Client: Here is the target, the sulfur carrier protein ThiS from Campylobacterales: MQIFINGQAQEVSAPNIDSLIQTLGIEKRVCAVALNEQVVKKEEWGNTPLHENDRLECLQFMGGG

And here is the starting nanobody, numbered sequentially rather than by an antibody scheme: QVQLVESGGGLVQAGGSLRLSCTASGRIPDDYVVAWFRQAPGKERDRVSAIAWGSGGTWYHDSVKGRFTISRDNAKNTVYLQMNSLKPEDTAVYYCAAGRLEKWYDEEEYAYWGQGTQVTVSS

The predicted pose of the binder on its target:
């Protein structure tokens, strides 16, 4: 399915936010997440499903602060 | 309790650059986010960029990605917004705001706001 991560379209097969973040290898860099303009706390990532054309916004550490 | 003061706004030609600063009068808690918002005349206020104060994680709105860079200096209690390749549509009053990181996407949850600095980009 296609989703948008910080505005960039990506093809993903992850069923939820937690699986996506682990598949992308960014778990240690992500500080906060909003899905479709709603903040999703880390403890809810595994319970938050992803759908086609979802928009995920991440505050993430990009090396150097 | 925390006061934010923006500076660095001004008039520039399209393609030009400006660096905005946002200095806090008190300590920003490590679990806070500092964000830049902007509001053009007759428009709603939009989120431009954000930085997690403790970790340094960043976020950018698509319209400024690749042109604007947010950074922080924890020792100076200051957040910067380097704005490059400016366009007339970037003309707005820019506000610095701080709030809890866990509410970072909710504008109404930002507890502290600066008074704003005008950025005008002429064509």
């Amino acid at each position: 399915m296609q989703i948008f991560i910080n505005g960039q379209a990506q093809e993903v097969s992850a069923p939820n936010i937690d699986s996506l973040i682990q598949t992308l290898g960014i778990e240690k860099r992500v500080c906060a997440v909003a899905l479709n303009e709603q903040v999703v706390k880390k403890e809810e990532w595994g319970n938050t499903p992803l759908h086609e054309n979802d928009r995920l916004e991440c505050l993430q550490f990009m090396g150097g602060g | 309790q925390v006061q934010l003061v923006e500076s660095g706004g001004g008039l520039v030609q399209a393609g030009g650059s400006l660096r905005l600063s946002c200095t806090a009068s008190g300590r920003i808690p490590d679990d806070y986010v500092v964000a830049w918002f902007r509001q053009a005349p007759g428009k709603e206020r939009d989120r431009v960029s954000a930085i997690a104060w403790g970790s340094g994680g960043t976020w950018y709105h698509d319209s400024v990605k690749g042109r604007f860079t947010i950074s922080r200096d924890n020792a100076k209690n200051t957040v910067y917004l380097q704005m490059n390749s400016l366009k007339p549509e970037d003309t707005a009053v820019y506000y610095c705001a701080a709030g809890r990181l866990e509410k970072w996407y909710d504008e109404e949850e930002y507890a502290y706001w600066g008074q704003g600095t005008q950025v005008t980009v002429s064509s």

Where does it sit?

Consultant: Mainly on the target's strands at Cys31 to Ala34 and Glu57 to Gln60, with loop residues Glu37 to Lys41 alongside. The nanobody meets them through CDR2 and CDR3, while its framework Lys65 hydrogen-bonds to the backbone of target Asn6. Every structure and binding effect here is computed, not measured. Each trial makes one substitution in the parent, meaning the best design so far.

Client: The first trial is Lys103 to Tyr in CDR3, where the lysine only grazes target Val39. Does the variant bind more tightly than the parent?

Consultant: Yes, it is predicted to, and it becomes the parent. The tyrosine packs against and hydrogen-bonds to target Lys41, and binder Trp104 gains a hydrogen bond to the backbone of target Val33. Removing a positive charge near Lys41 may also help.

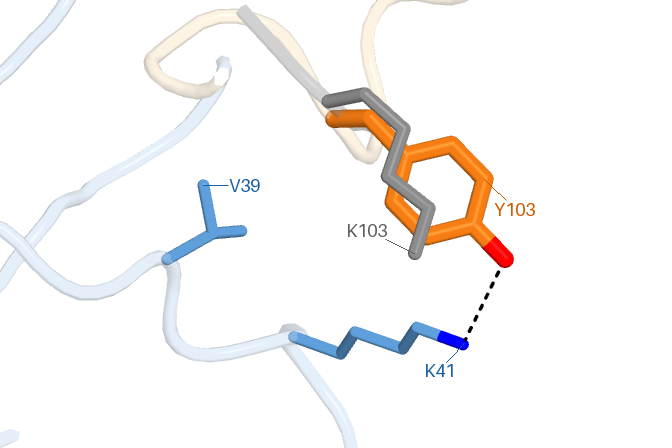
Lys103 to Tyr near target Val39 and Lys41, with the old side chain gray, the new one orange and target residues blue. Each close-up shows one of several predicted models, with close polar atoms joined by dashes; the text goes by what most predictions agree on, which may be fewer bonds.

Client: Tyr105 to Leu, also in CDR3. The tyrosine rests against target Ala34, Glu37 and Glu57. Up, down or flat?

Consultant: Sharply down in the prediction, with no reliable pose. A branched leucine probably cannot cover that patch as a flat ring does.

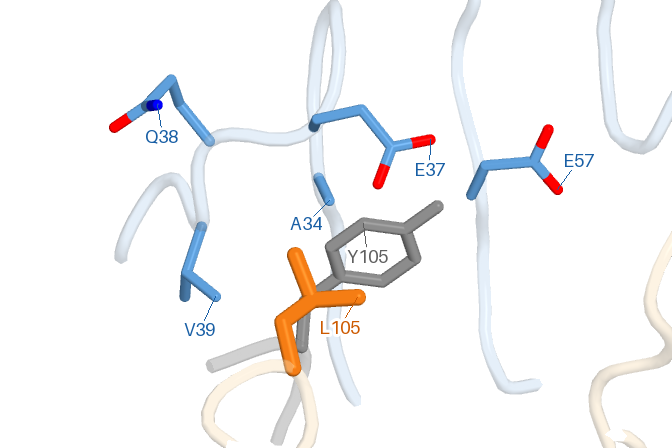
Tyr105 to Leu beside target Ala34, Glu37 and Glu57.

Client: I'm considering ordering Trp59 to Gly in CDR2. The tryptophan hydrogen-bonds to target Glu57 and packs against it and Leu59. Better or worse?

Consultant: Much worse, as modelled, and the binder cannot be placed with confidence. Glycine gives up both a broad ring and its hydrogen-bond donor, and may loosen the binder's strand.

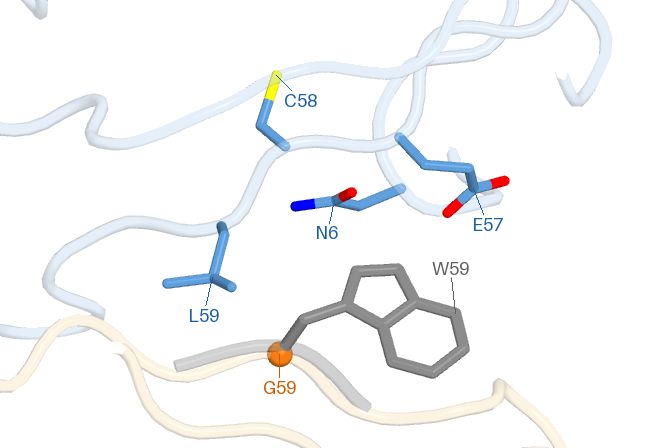
Trp59 to Gly, overlaid on the parent's pose, near target Glu57, Cys58 and Leu59.

Client: Thr58 to Arg in CDR2, where the threonine's backbone hydrogen-bonds to that of target Gln60. Is binding tighter?

Consultant: No, predicted binding is essentially unchanged, so Thr58 stays. Arginine keeps the backbone bond and reaches target Met62, a contact that seems to add little.

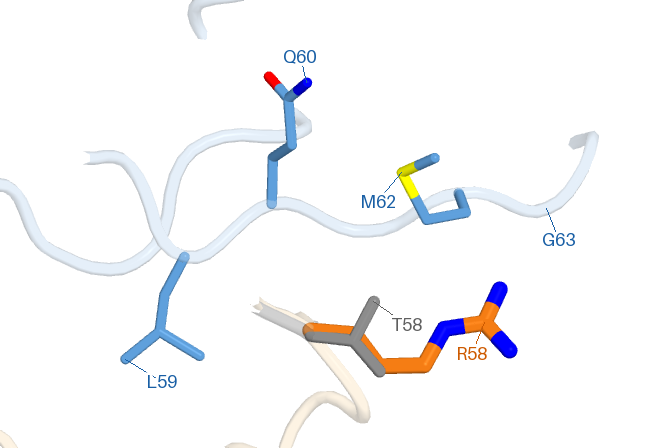
Thr58 to Arg near target Gln60 and Met62.

Client: Trp104 to Val in CDR3. The tryptophan lies against target Ala32, Val33, Glu57 and Leu59, and bonds to the Val33 backbone. Which way does binding move?

Consultant: The prediction falls steeply, and no dependable pose emerges. Valine is hydrophobic, but probably far too small to bridge the two target strands.

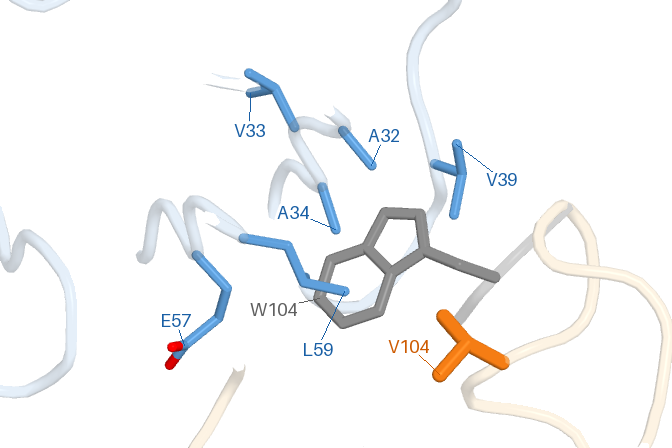
Trp104 to Val among target Ala32, Val33, Glu57 and Leu59.

Client: Would Tyr105 to Gly, removing the ring from target Ala34, Glu37 and Glu57, be a better or worse order?

Consultant: Far worse by prediction, without a convincing complex. Glycine presumably leaves that patch uncovered and makes CDR3 floppier.

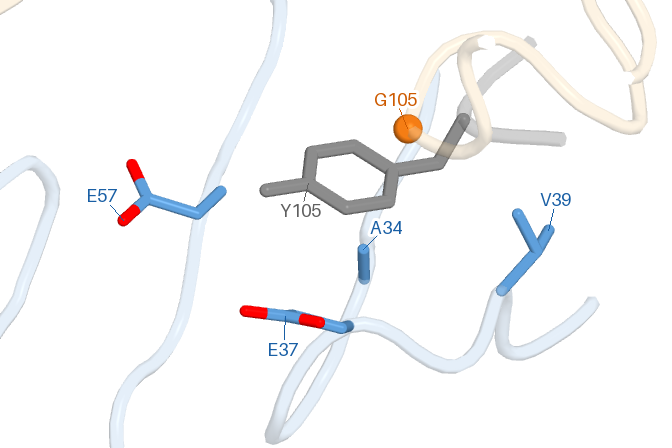
Tyr105 to Gly beside target Ala34, Glu37 and Glu57.

Client: Gly57 to His in CDR2. The glycine only skims target Cys31, Leu59, Gln60 and Phe61. Does this bind more tightly?

Consultant: No, modelled binding is weaker. Histidine packs against those residues and target Val30, but binder Ala52 and Leu101 lose target Cys31 and Ala32 respectively, and Tyr103 loses its hydrogen bond to target Lys41. The added bulk may wedge the binder out of position.

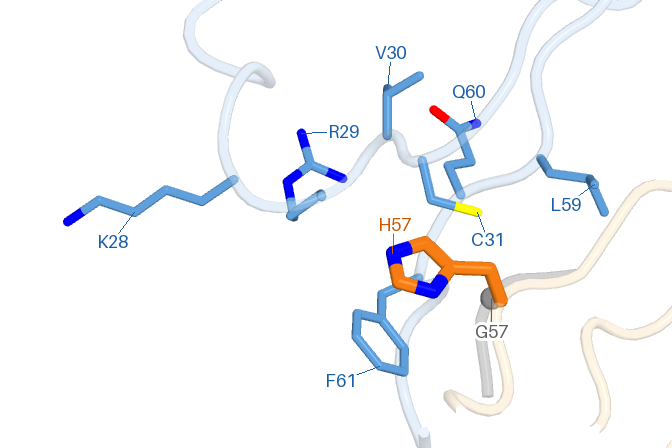
Gly57 to His near target Val30, Cys31, Leu59, Gln60 and Phe61.

Client: Tyr105 to Phe, taking the hydroxyl off the ring that covers target Ala34, Glu37 and Glu57. Up, down or flat?

Consultant: Flat, as computed, so the tyrosine stays. Phenylalanine keeps the same partners, suggesting that the ring matters more than the hydroxyl. Elsewhere, binder Asp62 meets target Gly7, while Tyr103 lets go of target Lys41.

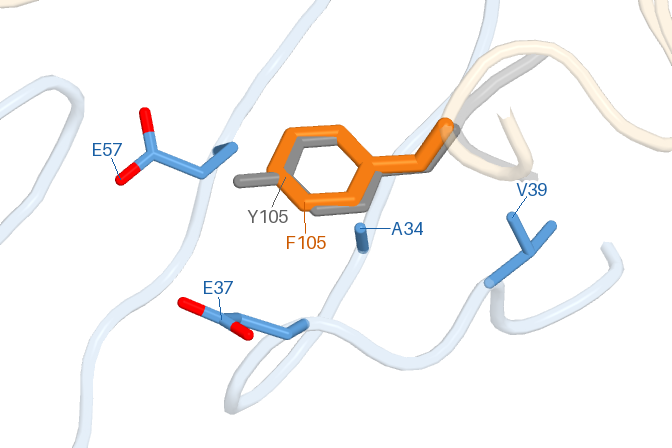
Tyr105 to Phe beside target Ala34, Glu37 and Glu57.

Client: What about ordering Trp104 to Glu, replacing the ring against target Ala32, Val33, Glu57 and Leu59?

Consultant: Binding is expected to be far worse, and there is no trustworthy pose. Besides losing the ring, this would put a negative charge on a largely nonpolar patch beside target Glu57.

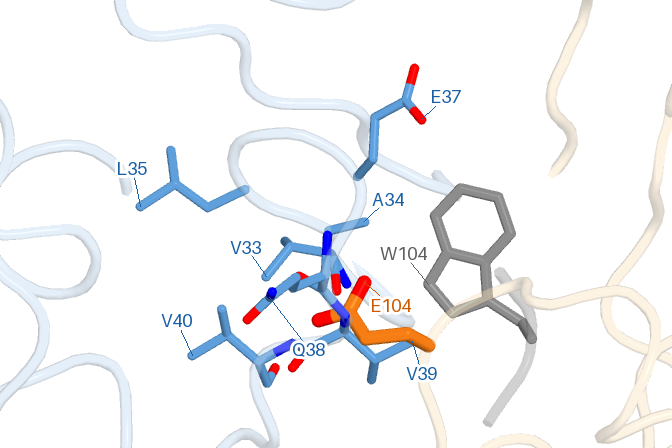
Trp104 to Glu, overlaid on the parent's pose, near target Val33, Ala34, Glu37 and Val39.

Client: Leu101 to Phe in CDR3, where the leucine touches target Ala32. Any tighter?

Consultant: No, it is predicted to be weaker. The ring contacts target Cys31 and Ala32, and binder Ser55 meets target Phe61, but Ala52 loses target Cys31 and Tyr103 loses target Lys41. A rigid ring here may shift the neighbouring loops.

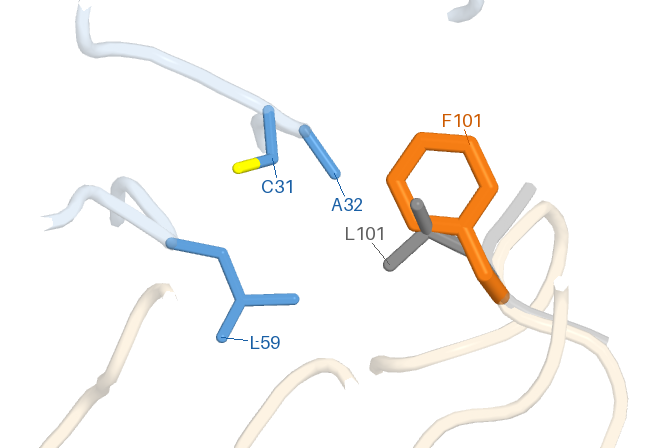
Leu101 to Phe near target Cys31, Ala32 and Leu59.

Client: Asp106 to Tyr in CDR3. The aspartate hardly reaches target Val39. Up, down or flat?

Consultant: Up in the prediction, and this is the new parent. Tyrosine packs against target Gln38 and Val39, hydrogen-bonding to Gln38 and the Val39 backbone, while binder Glu102 gains contact with target Lys41. The longer side chain appears to span a gap, and it removes a negative charge near target Glu37.

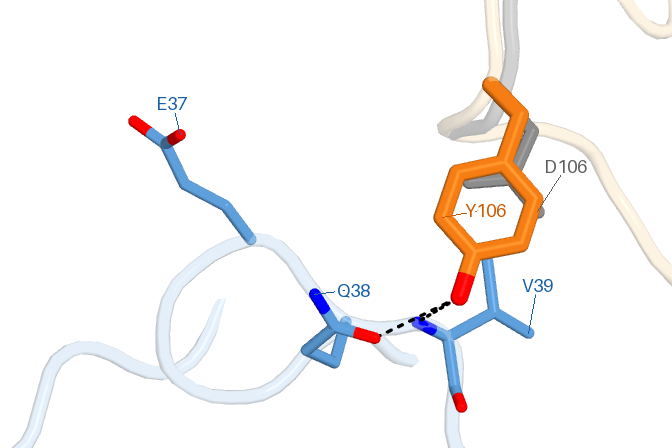
Asp106 to Tyr beside target Glu37, Gln38 and Val39.

Client: Say I order Thr58 to Val, at the backbone pairing with target Gln60. Better or worse?

Consultant: Neither; predicted binding is about the same, and the parent stands. Valine keeps the backbone bond, so the threonine's hydroxyl looks dispensable.

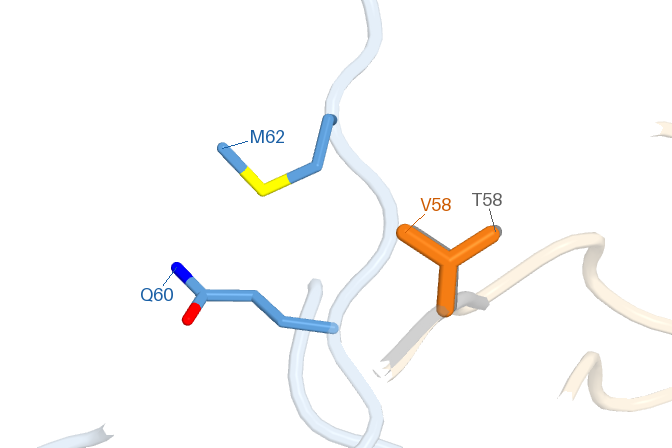
Thr58 to Val near target Gln60 and Met62.

Client: Trp104 to Tyr. The tryptophan now covers target Ala32, Val33, Ala34, Glu57 and Leu59, still bonding to the Val33 backbone. Does binding tighten?

Consultant: No, it is computed to be much weaker, with no credible pose. Being aromatic seems insufficient: with valine and glutamate also losing badly, the site probably needs the size and shape of tryptophan's fused rings, and perhaps their NH donor.

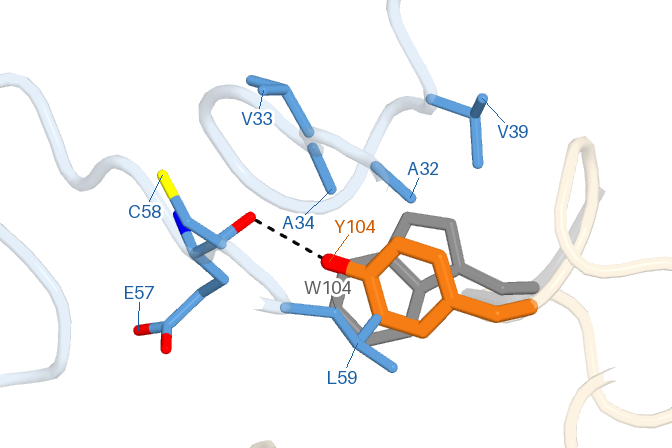
Trp104 to Tyr among target Ala32, Val33, Ala34, Glu57 and Leu59.

Client: Tyr103 to Ser. The tyrosine packs against target Lys41 and hydrogen-bonds to it. Up, down or flat?

Consultant: Flat, in the model, so Tyr103 stays. Serine only brushes target Val39, binder Glu102 loses its packing and salt bridge with target Lys41, and Trp104 loses its bond to target Val33. The contacts don't explain why this costs so little. Perhaps the earlier gain came partly from removing lysine, or Tyr106 now compensates.

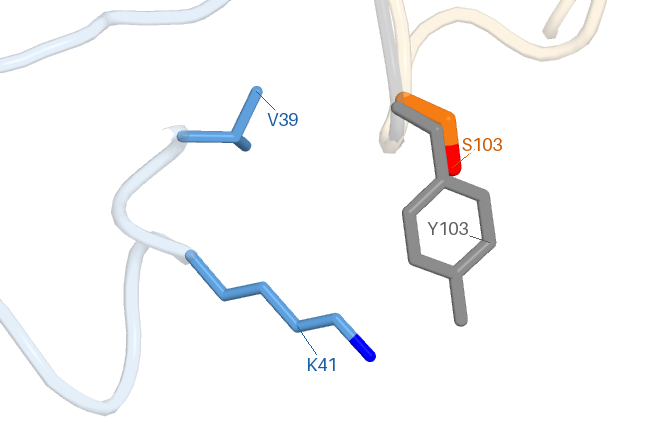
Tyr103 to Ser near target Val39 and Lys41.

Client: Is Thr58 to Trp, again at the backbone pairing with target Gln60, a better or worse order?

Consultant: Neither, by prediction, and it isn't carried forward. The backbone bond persists, the ring leans on target Gln60 and Phe61, and binder Leu101 replaces Ala52 against target Cys31. With arginine, valine and tryptophan all tolerated, this position appears to work through its backbone.

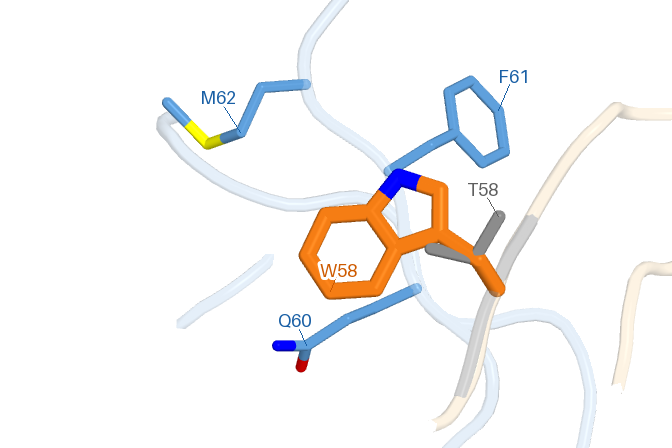
Thr58 to Trp near target Gln60, Phe61 and Met62.

Client: Ser55 to His in CDR2, where the serine makes only glancing contact with target Cys31 and Phe61. Does it bind more tightly?

Consultant: Yes, modelled binding is tighter, making it the parent. Histidine hydrogen-bonds to the backbone of target Lys28 and packs against Arg29 and Cys31, while binder Leu101 takes over from Ala52 at Cys31. The polar ring probably helps by reaching a helical edge that serine is too short for.

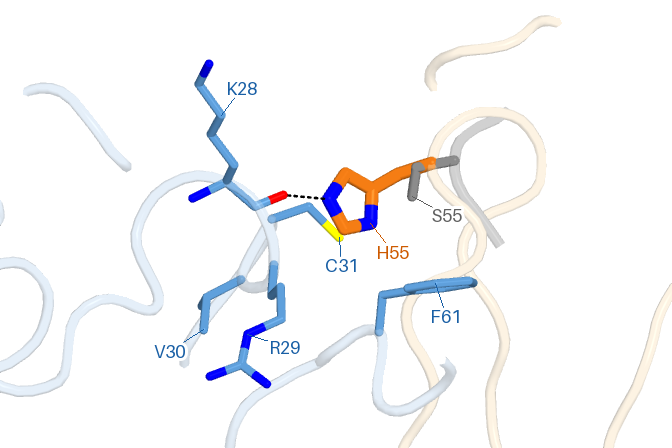
Ser55 to His near target Lys28, Arg29 and Cys31.

Client: Leu101 to Arg. The leucine now touches target Cys31 and Ala32. Which way does binding go?

Consultant: It is predicted to stay level, so leucine remains. Arginine keeps Cys31 but loses Ala32. Its flexible chain may adapt where phenylalanine's ring cannot, although the parents differ.

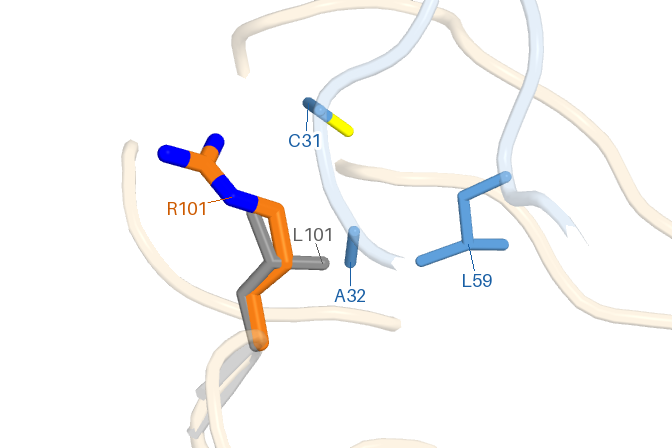
Leu101 to Arg near target Cys31, Ala32 and Leu59.

Client: And if I order Tyr105 to Ile, in place of the ring on target Ala34, Glu37 and Glu57?

Consultant: Worse; predicted binding drops. Isoleucine touches target Ala34, Glu37 and Val39 but misses Glu57. Binder His55 and Trp104 lose their hydrogen bonds to the target backbone, and Tyr103 stops packing against target Lys41. As with leucine, a branched chain seems a poor stand-in for a ring.

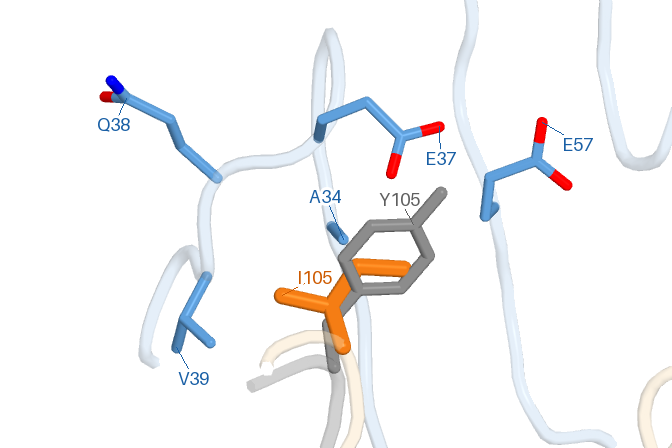
Tyr105 to Ile beside target Ala34, Glu37, Val39 and Glu57.

Client: Which design comes out best overall?

Consultant: The one carrying Lys103 to Tyr, Asp106 to Tyr and Ser55 to His. It is predicted to bind far better than the start, with a confidently modelled interface: QVQLVESGGGLVQAGGSLRLSCTASGRIPDDYVVAWFRQAPGKERDRVSAIAWGHGGTWYHDSVKGRFTISRDNAKNTVYLQMNSLKPEDTAVYYCAAGRLEYWYYEEEYAYWGQGTQVTVSS

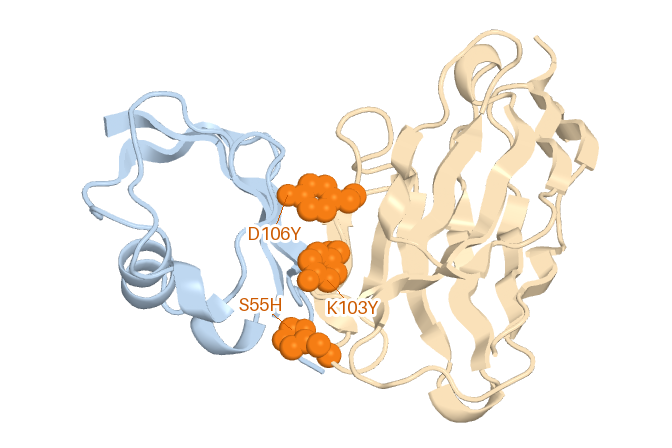
The final complex, with the target pale blue, the binder pale orange and the side chains that differ from the start as orange spheres.

Client: So what does this target want from a binder?

Consultant: The predictions favor an aromatic core on the target's strands: binder Trp104 across target Ala32 to Ala34 and Leu59, Trp59 bonding to target Glu57, and tyrosine or phenylalanine at binder position 105. Around that core, they favor polar rings that pack and hydrogen-bond, with His55 at target Lys28 and Arg29, and Tyr106 at target Gln38 and Val39. Near target Lys41, binder position 103 does better as tyrosine than lysine, though serine serves once Tyr106 is present. Binder position 58 pairs its backbone with target Gln60 and accepts varied side chains, and 101 takes leucine or arginine.

They argue against replacing either tryptophan, dropping the ring at 105, or crowding the binder with histidine at 57 or phenylalanine at 101, where new local contacts come at the expense of others.